The target is small ribosomal subunit protein bS20 from an Acidobacteriota bacterium.

Target sequence: MANIKSAAKKARRDVKARLRNRGSRSSLKTQLKSFDALILSGNRAEALKLLPAIFGLVDRAQKTGLIHKNAANRKKSRLSIKVKKLK

Starting nanobody, numbered sequentially along the chain: QVKLEESGGGLVQAGRSLRLSCAASEHLFSFNFMGWFRQAPGKERESVAVIVIGNGFISYADSVKGRFTISRDNAKKTLYLQMNSLKPEDTAVYYCAAIPAKRPSKMSWGQGTQVTVSS

Backbone model:
Amino acid sequence: MANIKSAAKKARRDVKARLRNRGSRSSLKTQLKSFDALILSGNRAEALKLLPAIFGLVDRAQKTGLIHKNAANRKKSRLSIKVKKLK
Amino acid sequence: QVKLEESGGGLVQAGRSLRLSCAASEHLFSFNFMGWFRQAPGKERESVAVIVIGNGFISYADSVKGRFTISRDNAKKTLYLQMNSLKPEDTAVYYCAAIPAKRPSKMSWGQGTQVTVSS
Repeated sequence: MANIKSAAKKARRDVKARLRNRGSRSSLKTQLKSFDALILSGNRAEALKLLPAIFGLVDRAQKTGLIHKNAANRKKSRLSIKVKKLK
Repeated sequence: QVKLEESGGGLVQAGRSLRLSCAASEHLFSFNFMGWFRQAPGKERESVAVIVIGNGFISYADSVKGRFTISRDNAKKTLYLQMNSLKPEDTAVYYCAAIPAKRPSKMSWGQGTQVTVSS
């Protein structure tokens, strides 16, 4: 009886965590899309000014387990390269 | 069009505090990012503090961490920058900026407010 209730409680917590993580990844994707739109418009100076904040956002996603360390580093490297290619 | 209006700048002695305000013409939730930037004489404009509106994440420049605090009042459509323990190196024109969610290809900028910190 107790093990069944504990398993049900854990299952509900696991579902809640997966939904929260999915929502957080969607929000991260939206913010990165906004930054990519700034890059596509050719606004290098403005993109450079936001880059530190975007790096912080990616670093927080890594710290909270949304993305792996290597993926976070790759995202930051690719973003830096995209911005530096702008005039 | 989005309008941003800074206020609260001035001349202060080192070690003192100022609070900057940025009044927006739209609800703050219409932006993806808002922030404070500054440009000292002879230098490029740099970010000071940026807030991601959707999740509340805040990024500060290393030079201001622990001294400056960004905050907002959604009902007043206003972004704030509390600047404590001011140093002469903080002397700059401070700008409010935002990226609209519907038009993310362009930052909207205020006209700037001068902050001068005397030693």

All structures and binding effects here are computed, not measured, and may be mistaken.

## Design 1: Ser30

Asparagine in place of Ser30, in the binder's CDR1, is predicted to be neutral. Neither side chain keeps a steady contact with the target, which probably explains the indifference. The starting nanobody remains the incumbent.

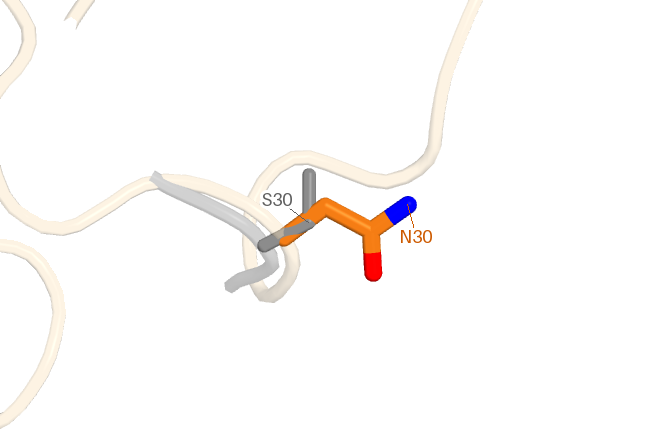
Asparagine (orange) in place of Ser30 (gray), with target residues, otherwise blue, too distant to be drawn. Throughout, dashed lines are the polar contacts of just the one model drawn; a bond that most other predictions lack is treated as absent in the text.

## Design 2: Phe33 and Pro104

Isoleucine in place of Phe33 in CDR1, together with glutamate in place of Pro104 in CDR3, is inferior by the score. In the incumbent, the phenylalanine rests against target Gln31 and Ile54, and the proline against target Ser34 and Ala37. The variant cannot be placed reliably, and neither swap can be blamed alone. Both are dropped.

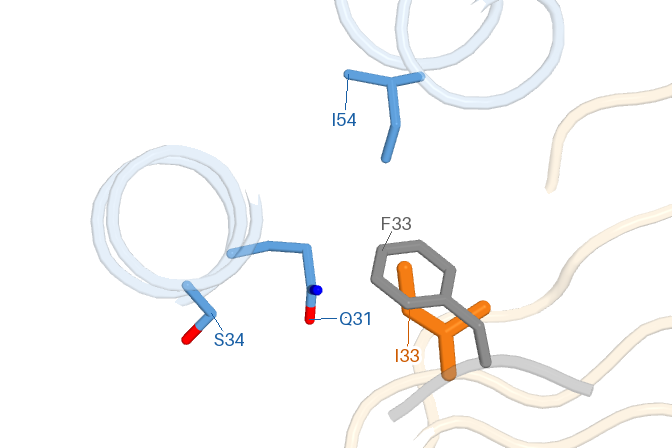
Isoleucine in place of Phe33, beside target Gln31, Ser34 and Ile54.

## Design 3: Ser105

Threonine in place of Ser105 in CDR3 leaves the score about level. The backbone hydrogen bonds to target Ser41 and Asn43 persist. Threonine adds packing against Ser41, and binder Pro104 gains a backbone hydrogen bond with target Leu38, but these bring no evident advantage. Serine stays.

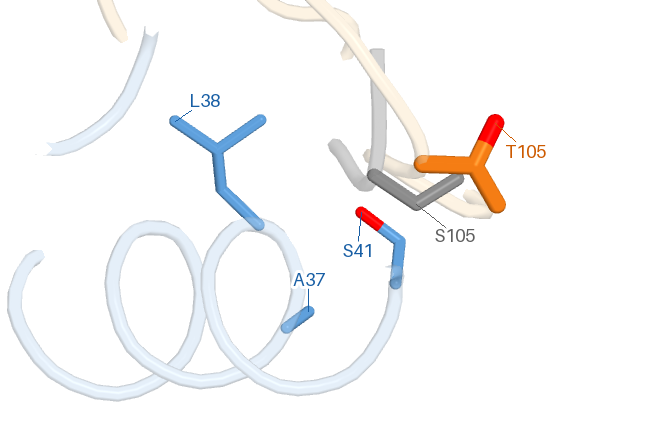
Threonine in place of Ser105, with target Ala37, Leu38 and Ser41.

## Design 4: Asn32

Phenylalanine in place of Asn32 in CDR1 is predicted to be deleterious and is not kept. Asparagine lies against target Ser34 and hydrogen-bonds to it. A phenyl ring cannot make that bond, a plausible cause, although the variant's pose is too uncertain to confirm it.

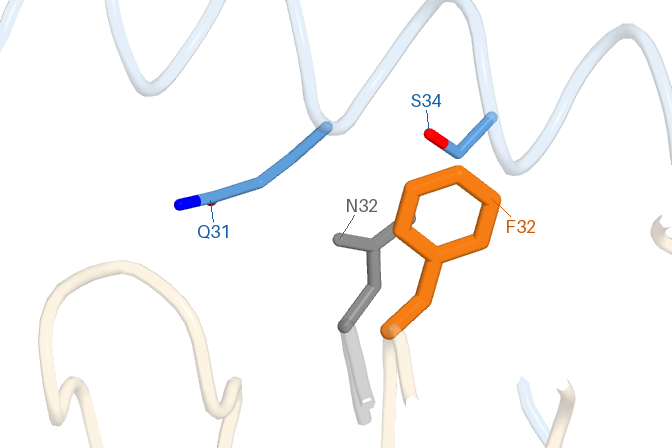
Phenylalanine in place of Asn32, near target Gln31 and Ser34.

## Design 5: Asn55

With aspartate in place of Asn55 in CDR2, the design is far superior by the score and becomes the incumbent. Asparagine only grazes target Leu57. Aspartate sits against target Ser27, hydrogen-bonds to it, and forms a salt bridge with target Arg60. The two side chains are nearly the same size, so the gain likely comes from placing a negative charge beside a hydroxyl and a positive guanidinium group.

Elsewhere, binder Phe33 picks up target Leu50 and binder Val52 picks up target Leu57. Binder Asn32 and Val50 lose some packing, and binder Ser105 loses its bond to target Ser41.

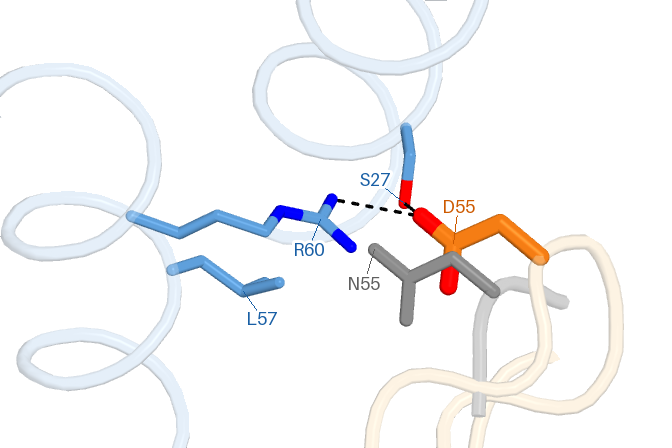
Aspartate in place of Asn55, with target Ser27, Leu57 and Arg60.

## Design 6: Phe57

Tryptophan in place of Phe57 in CDR2 is inferior by the score. It covers target Gly56, Leu57 and Arg60, as phenylalanine does, and also reaches Ala53. The contacts lost in the previous design return, but binder Asp55 no longer packs against target Ser27, nor binder Val52 against target Leu57. The larger ring may shift CDR2 out of its preferred fit. Phenylalanine stays.

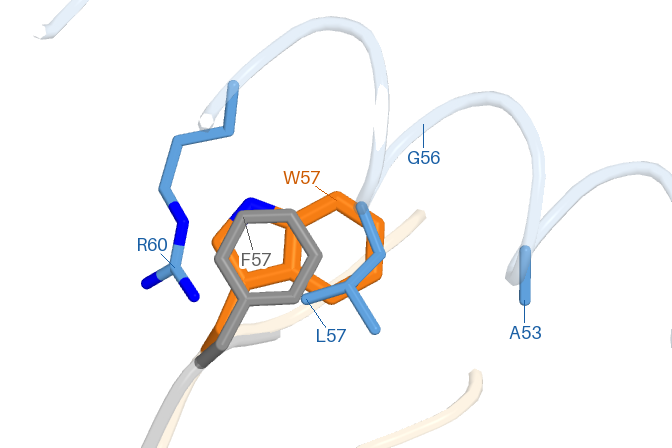
Tryptophan in place of Phe57, over target Ala53, Gly56, Leu57 and Arg60.

## Design 7: Met107

Arginine in place of Met107 in CDR3 is predicted to be strongly deleterious. Methionine lies against target Glu46 and Leu50, with a backbone hydrogen bond to Glu46. Arginine could in principle pair with that glutamate, yet no dependable pose emerges. Its bulky, charged tip may fit poorly beside the leucine. The incumbent stands.

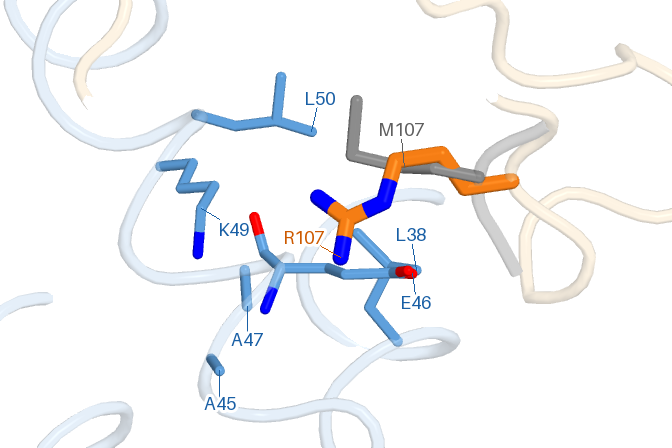
Arginine in place of Met107, overlaid on the incumbent's pose near target Leu38, Glu46, Lys49 and Leu50.

## Design 8: Ile99

Methionine in place of Ile99 in CDR3 is far inferior by the score and is discarded. Isoleucine touches target Leu50, while the variant has no trustworthy placement. Both residues are hydrophobic, so the compact, branched shape may be what matters.

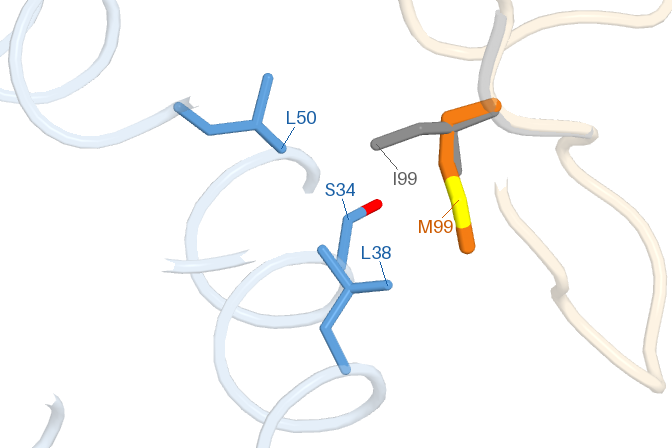
Methionine in place of Ile99, overlaid on the incumbent's pose near target Ser34, Leu38 and Leu50.

## Design 9: Val50

The prediction for methionine in place of Val50 in CDR2 is strongly deleterious. Valine meets target Ala53, whose small side chain allows a close approach to the helix. A longer chain may crowd that spot, though the variant's geometry is uncertain. Valine is retained.

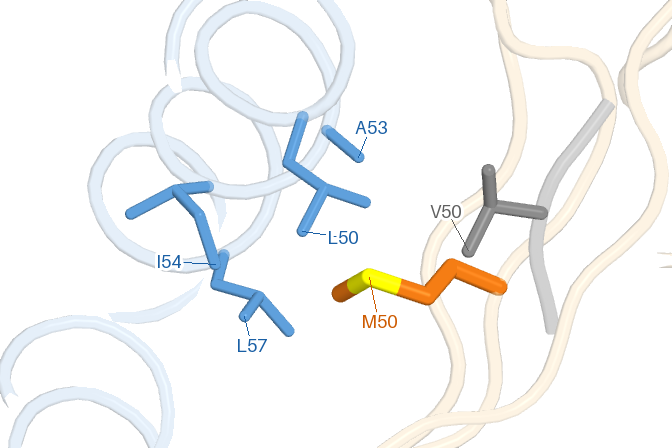
Methionine in place of Val50, with target Leu50, Ala53, Ile54 and Leu57.

## Design 10: Asn32

Tyrosine in place of Asn32 in CDR1 is far inferior by the score. The incumbent's hydrogen bond to target Ser34 gives way to an unreliable pose. Tyrosine has a hydroxyl yet loses as phenylalanine does, suggesting that an aromatic ring is too bulky here. Asparagine stays.

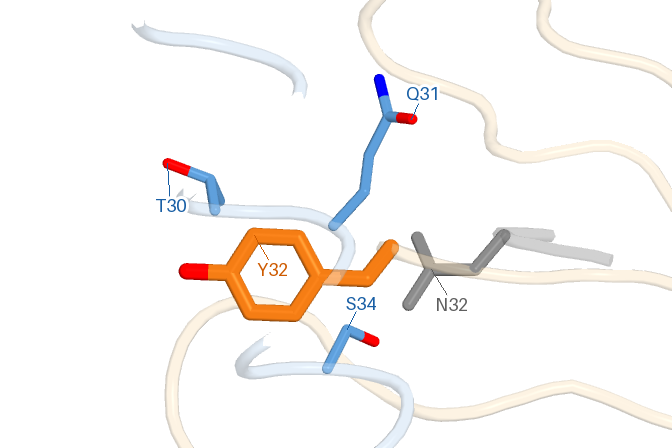
Tyrosine in place of Asn32, near target Thr30, Gln31 and Ser34.

## Design 11: Ser59

Phenylalanine in place of Ser59 in CDR2 is predicted to be beneficial and joins Asp55 in the incumbent. Serine touches only target Ala53, whereas the ring spans Pro52 and Ala53, probably burying more of this nonpolar patch. Binder Met107 also gains target Leu38, while binder Val52 and Ile99 lose target Leu57 and Leu50, respectively.

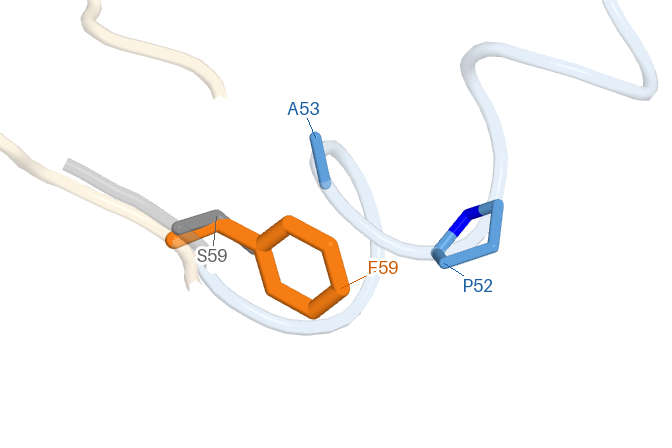
Phenylalanine in place of Ser59, beside target Pro52 and Ala53.

## Design 12: Asn32 and Phe33

Aspartate in place of Asn32 and tryptophan in place of Phe33 make a design that is far inferior by the score. In the incumbent's CDR1, asparagine touches target Gln31 and bonds to Ser34, while phenylalanine nestles among target Gln31, Leu50 and Ile54. The variant finds no convincing pose. Added charge, added bulk or both could be responsible, and neither swap is kept.

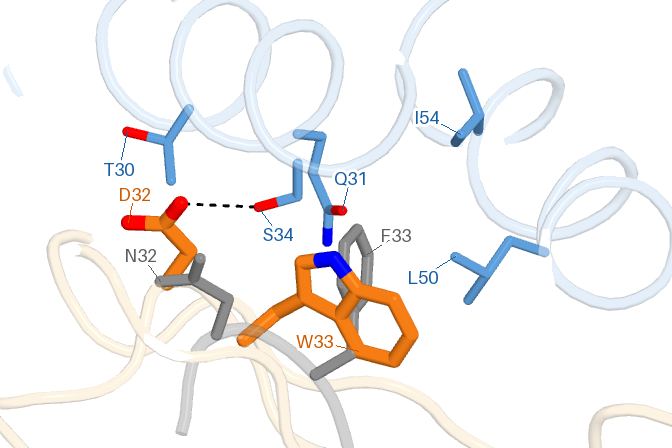
Aspartate in place of Asn32 and tryptophan in place of Phe33, with target Thr30, Gln31, Ser34, Leu50 and Ile54.

## Design 13: Ser105

Tyrosine in place of Ser105 in CDR3 is predicted to be neutral, so the incumbent holds. The backbone bond to target Asn43 remains, joined by one to Ser41 and by packing against Ala37. As with threonine, the side chain seems to matter little, perhaps because this position bonds through its backbone.

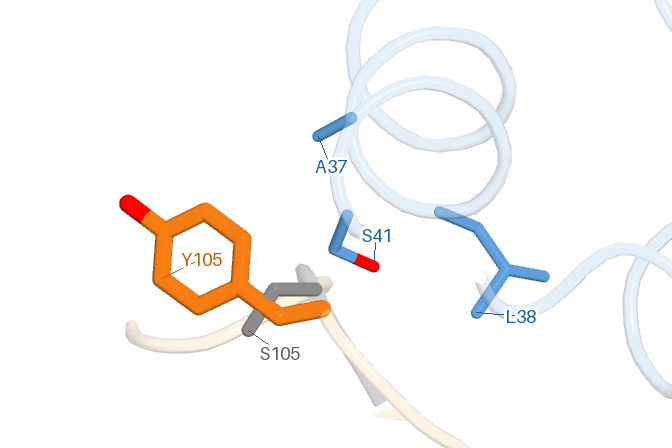
Tyrosine in place of Ser105, with target Ala37, Leu38 and Ser41.

## Design 14: Phe59

By the score, methionine in place of Phe59 in CDR2 is inferior. Both touch target Pro52 and Ala53, so those contacts alone do not explain the drop. The shifts at binder Val52, Ile99 and Met107 that accompanied phenylalanine are reversed. A flat, rigid ring may cover the patch better than a flexible chain, and the ring stays.

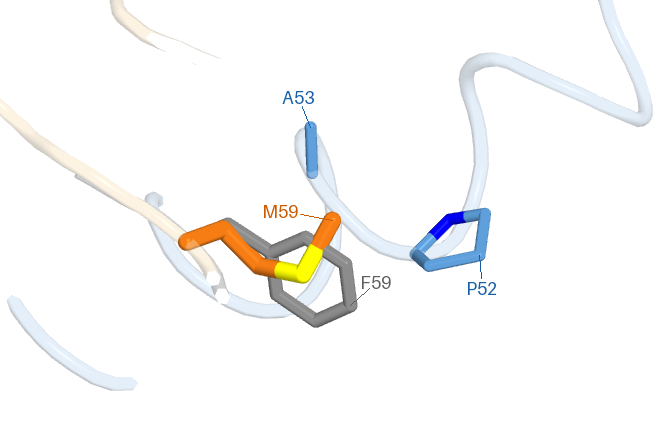
Methionine in place of Phe59, beside target Pro52 and Ala53.

## Design 15: Phe33 and Pro100

Leucine in place of Phe33 in CDR1, combined with tyrosine in place of Pro100 in CDR3, is predicted to be beneficial. Both enter the incumbent. Leucine keeps target Leu50 but gives up Gln31 and Ile54, and neither residue at binder position 100 steadily touches the target. Binder Met107 trades target Leu38 for Leu50, and binder Pro104 loses target Ala37. These contacts do not explain the gain, and neither swap can take the credit alone.

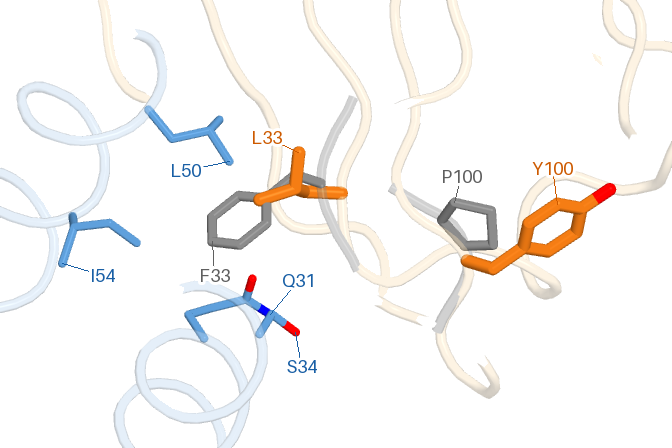
Leucine in place of Phe33 and tyrosine in place of Pro100, with target Gln31, Ser34, Leu50 and Ile54.

## Design 16: Val52

Glutamine in place of Val52 in CDR2 is far inferior by the score. In the incumbent's model, valine touches target Gln31 and Leu57. Glutamine keeps Gln31, loses Leu57 and hydrogen-bonds to target Ser27, while binder Asp55 loses its packing against that serine. Despite some gains in CDR1 and CDR3, the longer polar chain may cost too much in nonpolar contact and intrude on the aspartate. Valine stays.

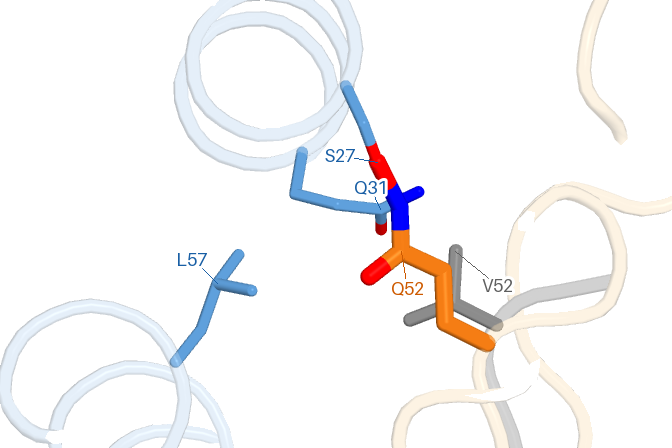
Glutamine in place of Val52, with target Ser27, Gln31 and Leu57.

## Design 17: Met107

Tyrosine in place of Met107 in CDR3 is predicted to be strongly deleterious and is rejected. Methionine's fit against target Glu46 and Leu50 is replaced by an uncertain pose. Taken with the arginine result, this suggests that the site prefers a slim, nonpolar chain.

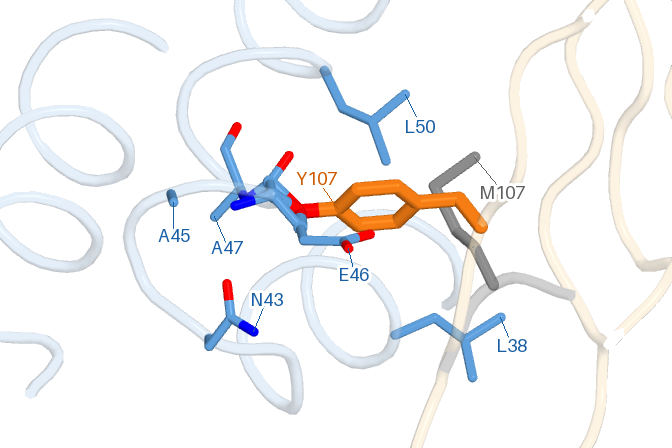
Tyrosine in place of Met107, near target Leu38, Asn43, Glu46 and Leu50.

## The resulting nanobody

The best design overall is design 15, carrying Leu33, Asp55, Phe59 and Tyr100. It is far superior to the start by the score, and its interface is predicted with confidence.

Final sequence: QVKLEESGGGLVQAGRSLRLSCAASEHLFSFNLMGWFRQAPGKERESVAVIVIGDGFIFYADSVKGRFTISRDNAKKTLYLQMNSLKPEDTAVYYCAAIYAKRPSKMSWGQGTQVTVSS

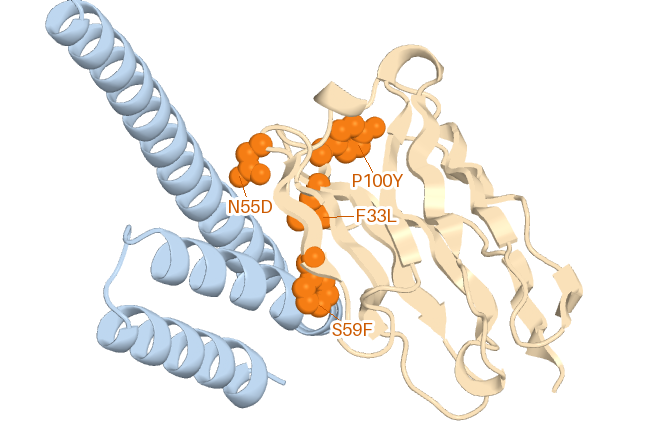
The whole final complex, with the target pale blue, the binder pale orange and side chains that differ from the start as orange spheres.

## What the target wants

The predictions favor a CDR2 with aspartate at 55, facing target Ser27 and Arg60, and phenylalanines at 57 and 59 along the target helix from Pro52 to Arg60. Compact valines suit binder positions 50 and 52.

Elsewhere they favor binder Asn32 bonding to target Ser34, and hydrophobic binder Leu33, Ile99 and Met107 around target Leu50, although Leu33 is supported only together with Tyr100. Binder position 105 bonds through its backbone and accepts serine, threonine or tyrosine. Framework Phe37, Arg45 and Trp109 meet target Lys49, and the tryptophan also bonds to target Glu46, but no swap tests them.

The predictions disfavor aromatic rings at binder position 32, the longer chains tried at 50, 52 and 99, tryptophan at 57, methionine at 59, and arginine or tyrosine at 107. Extra contacts alone do not ensure better predicted binding. The clearest gains appear to come from pairing a target charge and covering a nonpolar patch.